# Mutating a nanobody against a VapC family ribonuclease

The target was a VapC toxin family PIN domain ribonuclease from the PVC group.

Target sequence: MVLVDTSIWIDHFRKANGTLASLLEAEAVVIHPFVLGELACGNLSNRKEIIALLHALPSASKAEDDEILLFIERHHLMGRGIGLMDVHLLASCALDVRLLLTRDNGNRHQGRLQVPGADRQAS

Starting nanobody (numbered sequentially, not by an antibody scheme): QVQLVESGGGLVRTGGSLRLSCAASGSISSPDYMKWYRQAPGLQREWIATILSDGKPRYASSVEGRFTGSRENEETVYLYLNNLEPEDTAVYYCEVILGYDMDSYWGQGTQVTVSS

Computed backbone of the complex, before any changes:
Amino acid sequence: MVLVDTSIWIDHFRKANGTLASLLEAEAVVIHPFVLGELACGNLSNRKEIIALLHALPSASKAEDDEILLFIERHHLMGRGIGLMDVHLLASCALDVRLLLTRDNGNRHQGRLQVPGADRQAS
Amino acid sequence: QVQLVESGGGLVRTGGSLRLSCAASGSISSPDYMKWYRQAPGLQREWIATILSDGKPRYASSVEGRFTGSRENEETVYLYLNNLEPEDTAVYYCEVILGYDMDSYWGQGTQVTVSS
Repeated sequence: MVLVDTSIWIDHFRKANGTLASLLEAEAVVIHPFVLGELACGNLSNRKEIIALLHALPSASKAEDDEILLFIERHHLMGRGIGLMDVHLLASCALDVRLLLTRDNGNRHQGRLQVPGADRQAS
Repeated sequence: QVQLVESGGGLVRTGGSLRLSCAASGSISSPDYMKWYRQAPGLQREWIATILSDGKPRYASSVEGRFTGSRENEETVYLYLNNLEPEDTAVYYCEVILGYDMDSYWGQGTQVTVSS
């Protein structure tokens, strides 16, 4: 299951994103409550259809307020220009969704997946 | 360097119970979430439980009510597998996520086999 951030959704609605489209076909996409809210605050073409799509997706678990504060401390996220929304997405991935599809922060051109087995596994 | 070692797997009859453990070692200073996964032959790895740093557990719906997670200390968690069924046969893995880059570290896994 892959959690998809707001920017990937926005790009997809403007011009289809091949990676997101494939994940949707495979029923591998999870929506975060805050991403849904962020999209709903925007000007959506085909608003009723898009909101229905997003509601039909599995929902990621939202971290509680105390969990978020501890998560920031344990992962040293303070002072890095990361907003509370992004912290919630990371915490939800750590809780029960393994992969986050997001833009490359350096170029904002391509979403990035965190892939199992390619991680820094000690042997 | 982070190392994870799972243990406690084995052969058990349907309806039986096991306790799995995952021990983190190396240069770990206060891992946050420690997660349990399983992988049956020919299937993808399935998330089953997350143990928060305060010991609070969260479960996948497929195992909720039968499996219980707990944390002994900052480096060690348990997963109690109860009312086991043949469908629970899998290799069980532990994962820890560290640092601001959210790097994943995995153990080698422990085999659980449930016979009818």

All structures here were modeled, and the effects on binding are estimates that no experiment has tested.

## Trial 1: R58A and Y105D

The starting design served as the first reference. Its R58, in CDR2, formed a salt bridge with target E67 and lay against L95, while Y105 in CDR3 grazed target R120. With R58A and Y105D, predicted binding was much weaker. The variant could not be placed reliably on the target. Losing the salt bridge may have contributed, although the two mutations were not separated.

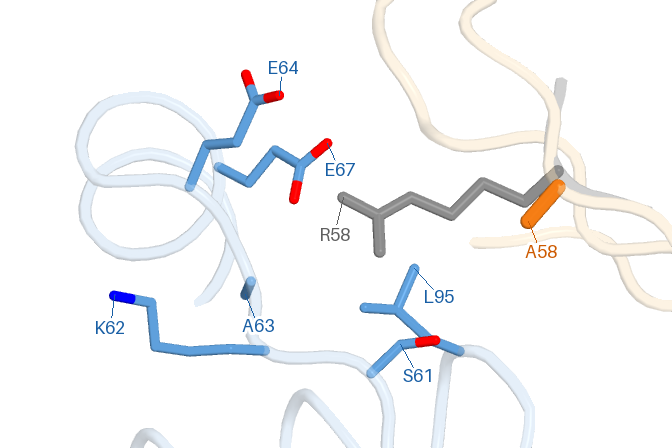
R58A overlaid on the reference pose near target E64, E67 and L95, with the old side chain gray, the new one orange and target residues blue. Throughout, dashed lines are the polar contacts of just the one model drawn; some don't hold up in repeat predictions, and the text doesn't count them.

## Trial 2: S30D, L52F and G99Y

The backbones of binder S30 (CDR1) and G99 (CDR3) hydrogen-bonded to target R74 and H75, respectively, and binder L52 (CDR2) rested on target E67 and L95. Predicted affinity was far lower after the three mutations. No dependable pose emerged. Glycine permits close approaches and unusual backbone angles, which tyrosine may have prevented.

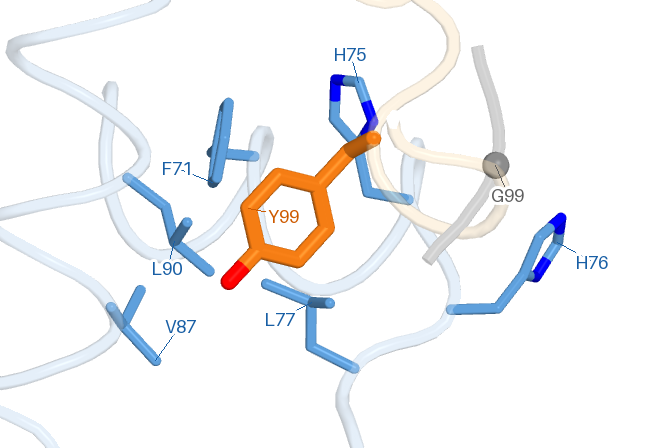
G99Y overlaid on the reference pose near target F71, H75 and L77.

## Trial 3: K35M, Y100W and Y105W

Binder K35, in CDR1, touched target A94 and hydrogen-bonded to its backbone. In CDR3, Y100 shared a backbone hydrogen bond with target H75 and leaned on L77 and R80, while binder Y105 skimmed target R120. The triple mutant had much weaker predicted binding. Its placement was uncertain, but methionine cannot donate lysine's hydrogen bond, one possible cost.

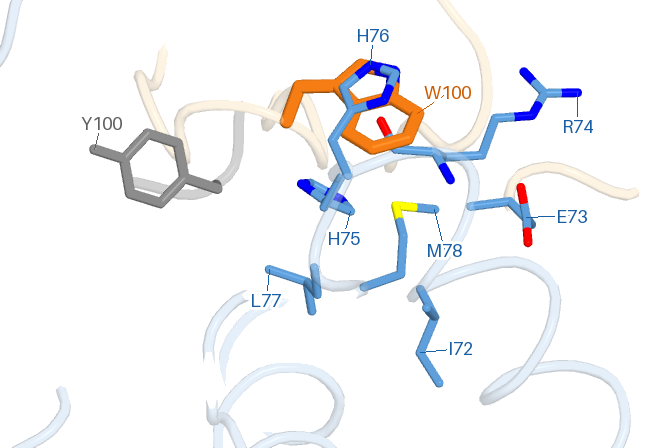
Y100W overlaid on the reference pose near target H75, H76 and L77.

## Trial 4: L52D, L98G and D103E

Binder L52 lay against target E67 and L95. In CDR3, L98 brushed target H75, and D103 formed a salt bridge with target R120. Predicted affinity was lower with these mutations. The model gave no trustworthy pose. An aspartate near target E67 could have been repelled, and the new glycine could have loosened the loop.

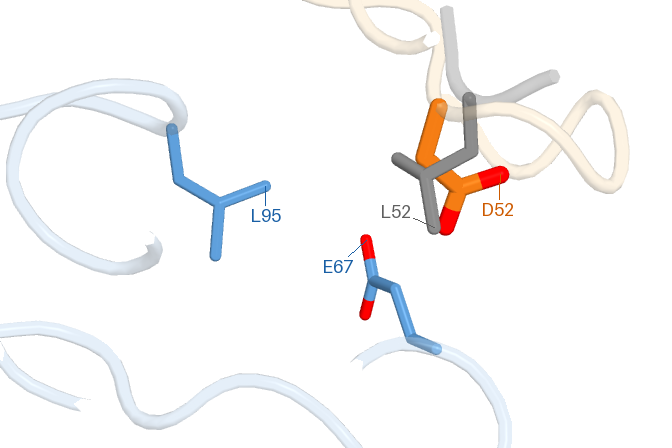
L52D with target E67 and L95.

## Trial 5: D32T, R58H and S104R

Binder D32, in CDR1, touched target R74 and hydrogen-bonded to H75. Binder R58 paired with target E67, and S104 in CDR3 lightly touched target R98 and R120. Together the mutations made predicted binding far weaker. With no reliable pose, the cause stayed unclear, though S104R may have brought a positive charge close to two target arginines.

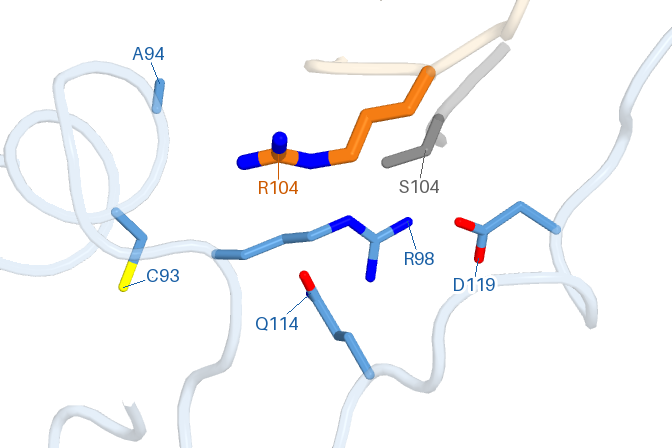
S104R overlaid on the reference pose near target R98, Q114 and D119.

## Trial 6: K56N and D103W

Both original residues formed salt bridges, binder K56 (CDR2) with target E64 and binder D103 with target R120. Replacing them gave much lower predicted affinity. The complex was poorly defined. Both replacements were neutral, so lost charge pairing was a plausible cause, as was the bulk of tryptophan. The starting design remained the reference.

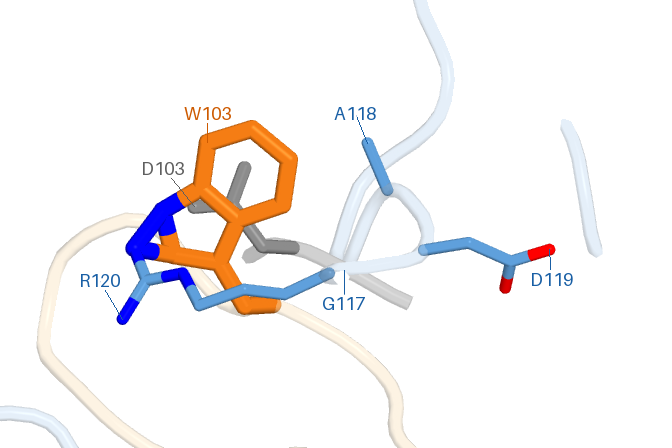
D103W with target D119 and R120.

## Trial 7: D32L and I97L

Binder D32 contacted target R74 and H75, and I97 in CDR3 sat against target A94. With leucine at both positions, predicted binding was stronger. Binder L32 now nestled against target L70, F71 and R74, and L97 kept the A94 contact, although Y100 lost its backbone hydrogen bond to target H75. Leucine probably suited this largely nonpolar helix face better than aspartate, but neither mutation was tested alone. This variant became the reference.

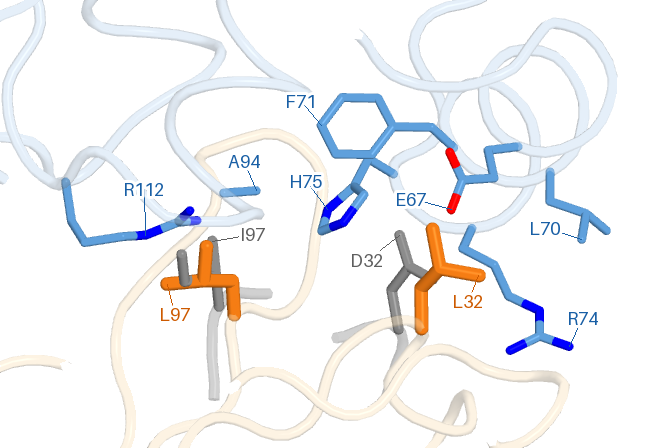
D32L and I97L with target L70, F71, R74 and A94.

## Trial 8: K35I and S104G

In the new reference, binder K35 still hydrogen-bonded to the backbone of target A94, and S104 made a glancing contact with target R112. Predicted affinity was far lower for the double mutant. No pose could be trusted. Like methionine earlier, isoleucine lacked a side-chain donor, which suggested that the lysine's hydrogen bond mattered.

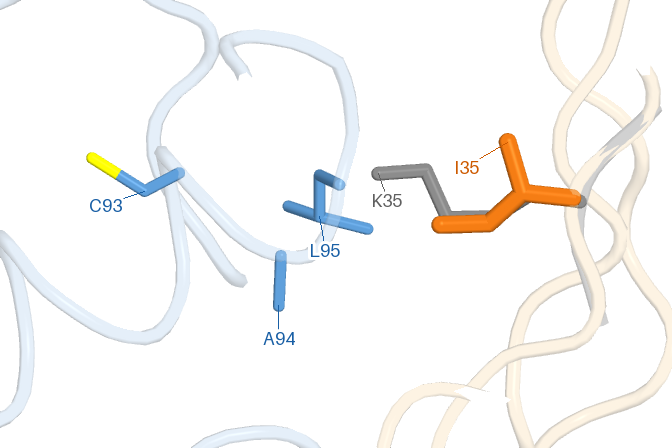
K35I overlaid on the reference pose near target C93, A94 and L95.

## Trial 9: S30Y, L32I and L97D

Binder S30 bonded through its backbone to target R74, L32 covered target L70, F71 and R74, and L97 touched target A94. These mutations left predicted binding much weaker. The model did not settle on a pose. Aspartate at 97 may have been costly, because an alanine methyl group offers nothing to offset a buried charge.

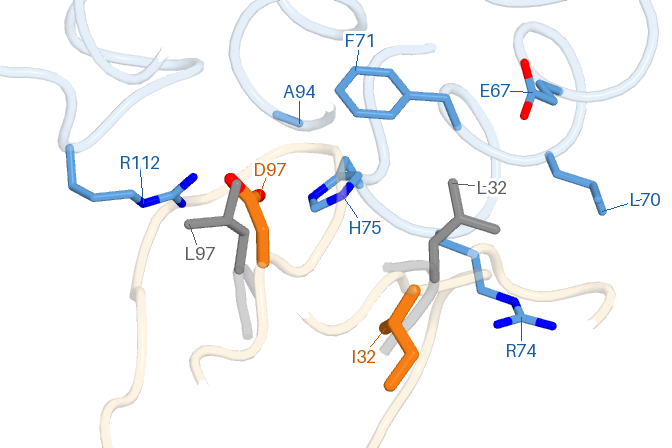
L32I and L97D overlaid on the reference pose near target L70, F71, R74 and A94.

## Trial 10: Y33W, D101W and M102L

Binder Y33, in CDR1, lay against target F71, A94 and L95. In CDR3, D101 grazed target R112, and M102 contacted target F71, H75, L90 and R112. Predicted affinity was much higher with the three mutations.

Binder W33 kept the tyrosine's contacts, reached target A91 and hydrogen-bonded to E67. Binder W101 rested on target H109, and L102 retained target F71, H75 and L90 while exchanging R112 for L113. CDR2 contacts changed too: S53 gained a hydrogen bond to target E67, and D54 came near that like charge. Binder R58 lost its E67 salt bridge, and both it and L52 stopped packing against target L95.

Fuller coverage of nonpolar surface, together with the indole's hydrogen bond, probably outweighed those costs, though no single mutation could be credited. This variant became the reference.

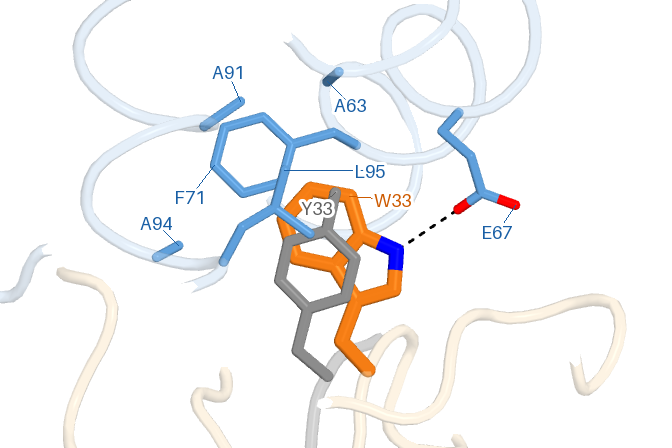
Y33W with target E67, F71, A91, A94 and L95.

## Trial 11: E95G and L98F

Binder E95, in CDR3, formed a salt bridge with target R98, while binder L98 only brushed target H75. The pair gave weaker predicted binding. G95 made no lasting contact, and F98 touched H75 no more than leucine had. Binder W47 gained a contact with target V97, but L32 lost target R74, and R58 lost a hydrogen bond to the target K62 backbone. The missing salt bridge seemed the likeliest cause.

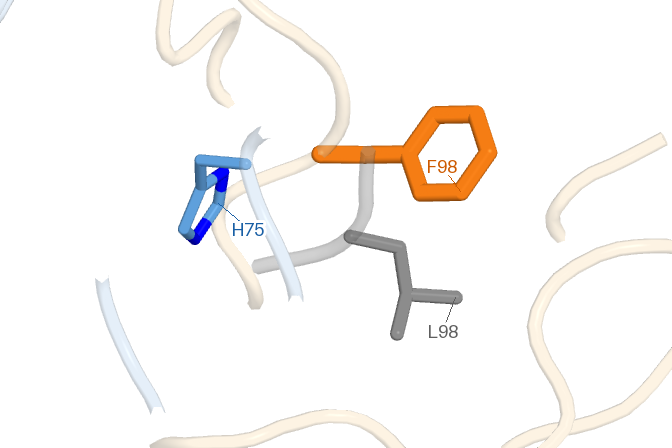
L98F with target H75.

## Trial 12: S30K, L32E and D103G

Binder S30 held its backbone bond to target R74, L32 sat on target L70, F71 and R74, and D103 now only skimmed target R112. Predicted affinity came out far lower. The pose was unresolved. Glutamate at 32 would have returned a charge to the nonpolar patch, and lysine at 30 may have been repelled by target R74.

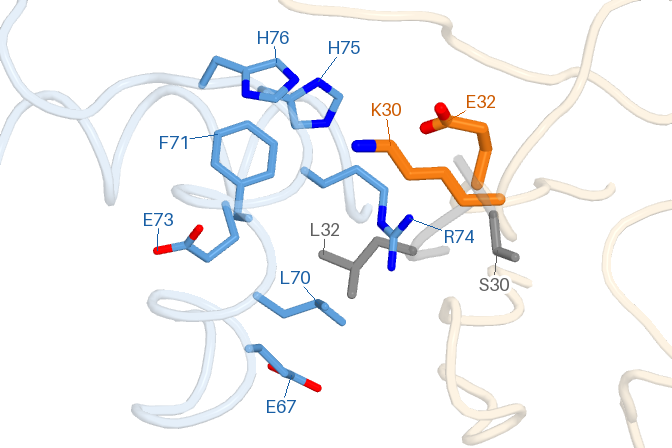
L32E and S30K with target L70, F71 and R74.

## Trial 13: S53K, G99V and Y100L

Binder S53 hydrogen-bonded to target E67, the G99 backbone bonded to target H75, and Y100 lay against target L77, R80 and H109. Much weaker predicted binding followed the three mutations. The variant had no convincing placement. Valine, like tyrosine before it, may have been too large at 99, and leucine at 100 offered less surface than the aromatic ring.

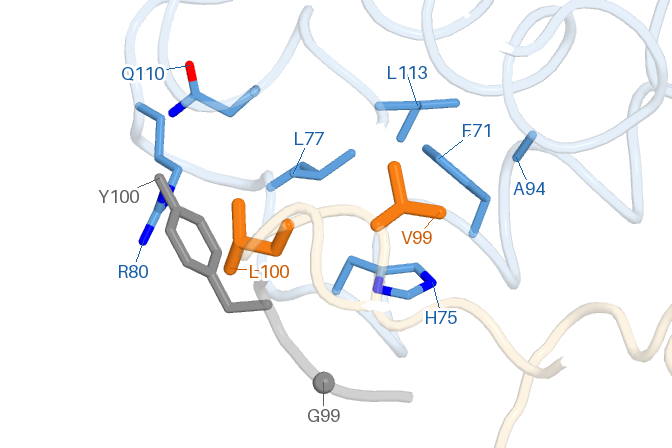
Y100L and G99V with target H75, L77 and R80.

## Trial 14: L32I and S53G

Binder L32 contacted target L70, F71 and R74, and S53 bonded to target E67. With both replaced, predicted affinity was much lower. I32 touched only R74, and G53 had no consistent partner. Isoleucine branches closer to the backbone than leucine and apparently could not reach L70 and F71, so shape seemed to matter as well as hydrophobicity. The lost serine hydrogen bond may have added to the effect.

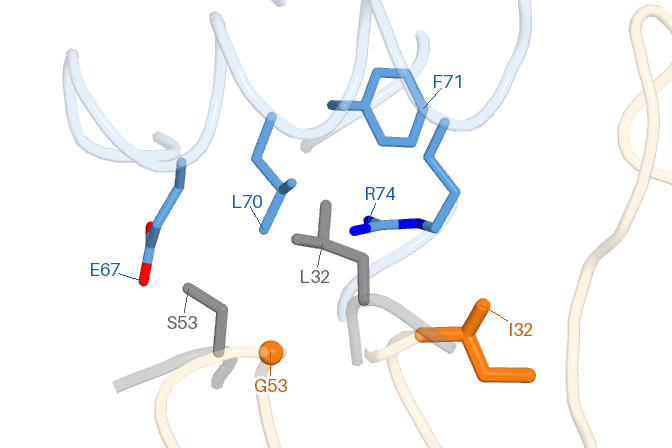
L32I and S53G with target E67, L70, F71 and R74.

## Trial 15: T50D and L97V

Binder T50, in CDR2, hydrogen-bonded to the backbone of target L95, and binder L97 touched target A94. Predicted binding was far weaker for this pair. No reliable complex was obtained. A charged aspartate cannot donate threonine's hydrogen bond and may have been repelled by target D96, while valine may have been too short.

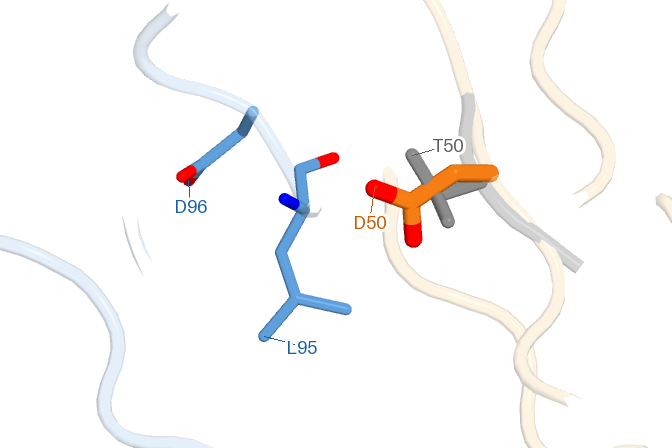
T50D overlaid on the reference pose near target L95 and D96.

## Trial 16: S30E and L52I

Binder S30 made its backbone bond to target R74, and L52 by now only grazed target E67 and L95. The mutations resulted in lower predicted affinity. E30 lay against R74 without forming a salt bridge, and I52 against E67. Binder P31 gained a backbone bond to target R74, W33 packed against target E67, and R58 recovered its E67 salt bridge. However, L32 lost target L70, F71 and R74, which probably outweighed these gains.

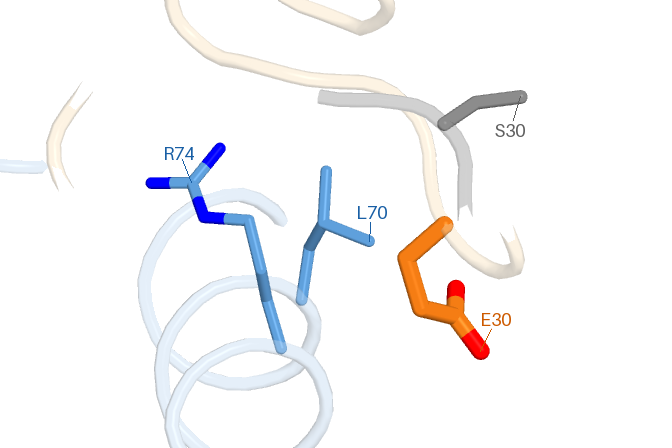
S30E with target L70 and R74.

## Trial 17: S30D, L97I and S104N

Binder S30 bonded to target R74, L97 rested on target A94, and S104 lightly touched target R98. With all three changed, predicted binding was much weaker. The pose shifted, and D30 had no persistent contact. I97 kept A94, and N104 hydrogen-bonded to the target G111 backbone, but binder Y100 lost target L77 and L102 lost target F71. The new bond apparently could not make up for the disturbed packing.

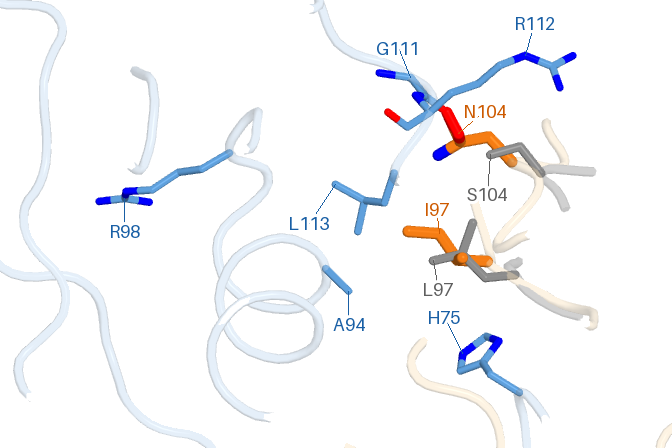
L97I and S104N with target A94, R98 and G111.

## The final design

The best design was the trial 10 variant, carrying D32L, Y33W, I97L, D101W and M102L. Its predicted affinity was much higher than the starting design's, and its interface was modeled with moderate confidence.

Final sequence: QVQLVESGGGLVRTGGSLRLSCAASGSISSPLWMKWYRQAPGLQREWIATILSDGKPRYASSVEGRFTGSRENEETVYLYLNNLEPEDTAVYYCEVLLGYWLDSYWGQGTQVTVSS

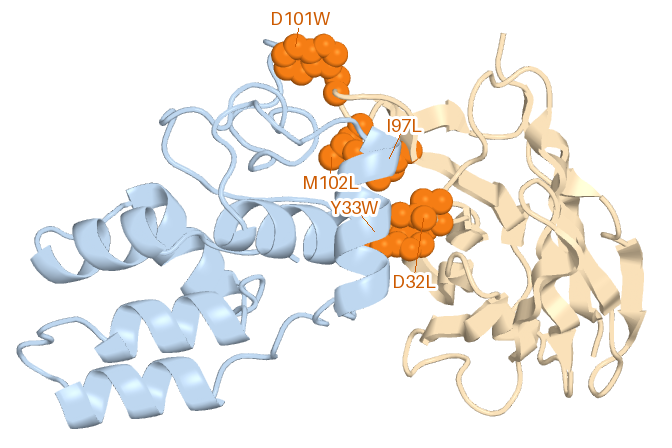
The whole final complex, with the target pale blue, the binder pale orange and side chains that differ from the start as orange spheres.

## What this target wants from a binder

The predictions favored well-fitting hydrophobic side chains against the target's helical surface at L70, F71, L90, A91, A94 and L95. The binder covered it with leucines at 32, 97 and 102 and a tryptophan at 33, which also hydrogen-bonded to target E67. Aromatic residues at binder 100 and 101 extended the interface to target L77, R80 and H109.

Around that core, the models favored keeping hydrogen-bond donors at binder K35 and T50 for the target's A94 and L95 backbone, serine at 53 for target E67, and an acid at 95 for target R98. Small residues at binder 30 and 99 accompanied backbone bonds to target R74 and H75.

The predictions argued against charges at binder 32 and 97, branching near the backbone at those positions, larger residues at 30 and 99, and removing the polar anchors. New peripheral bonds did not appear to repay lost packing around target F71. Because every trial combined mutations, these preferences for individual positions remained inferences.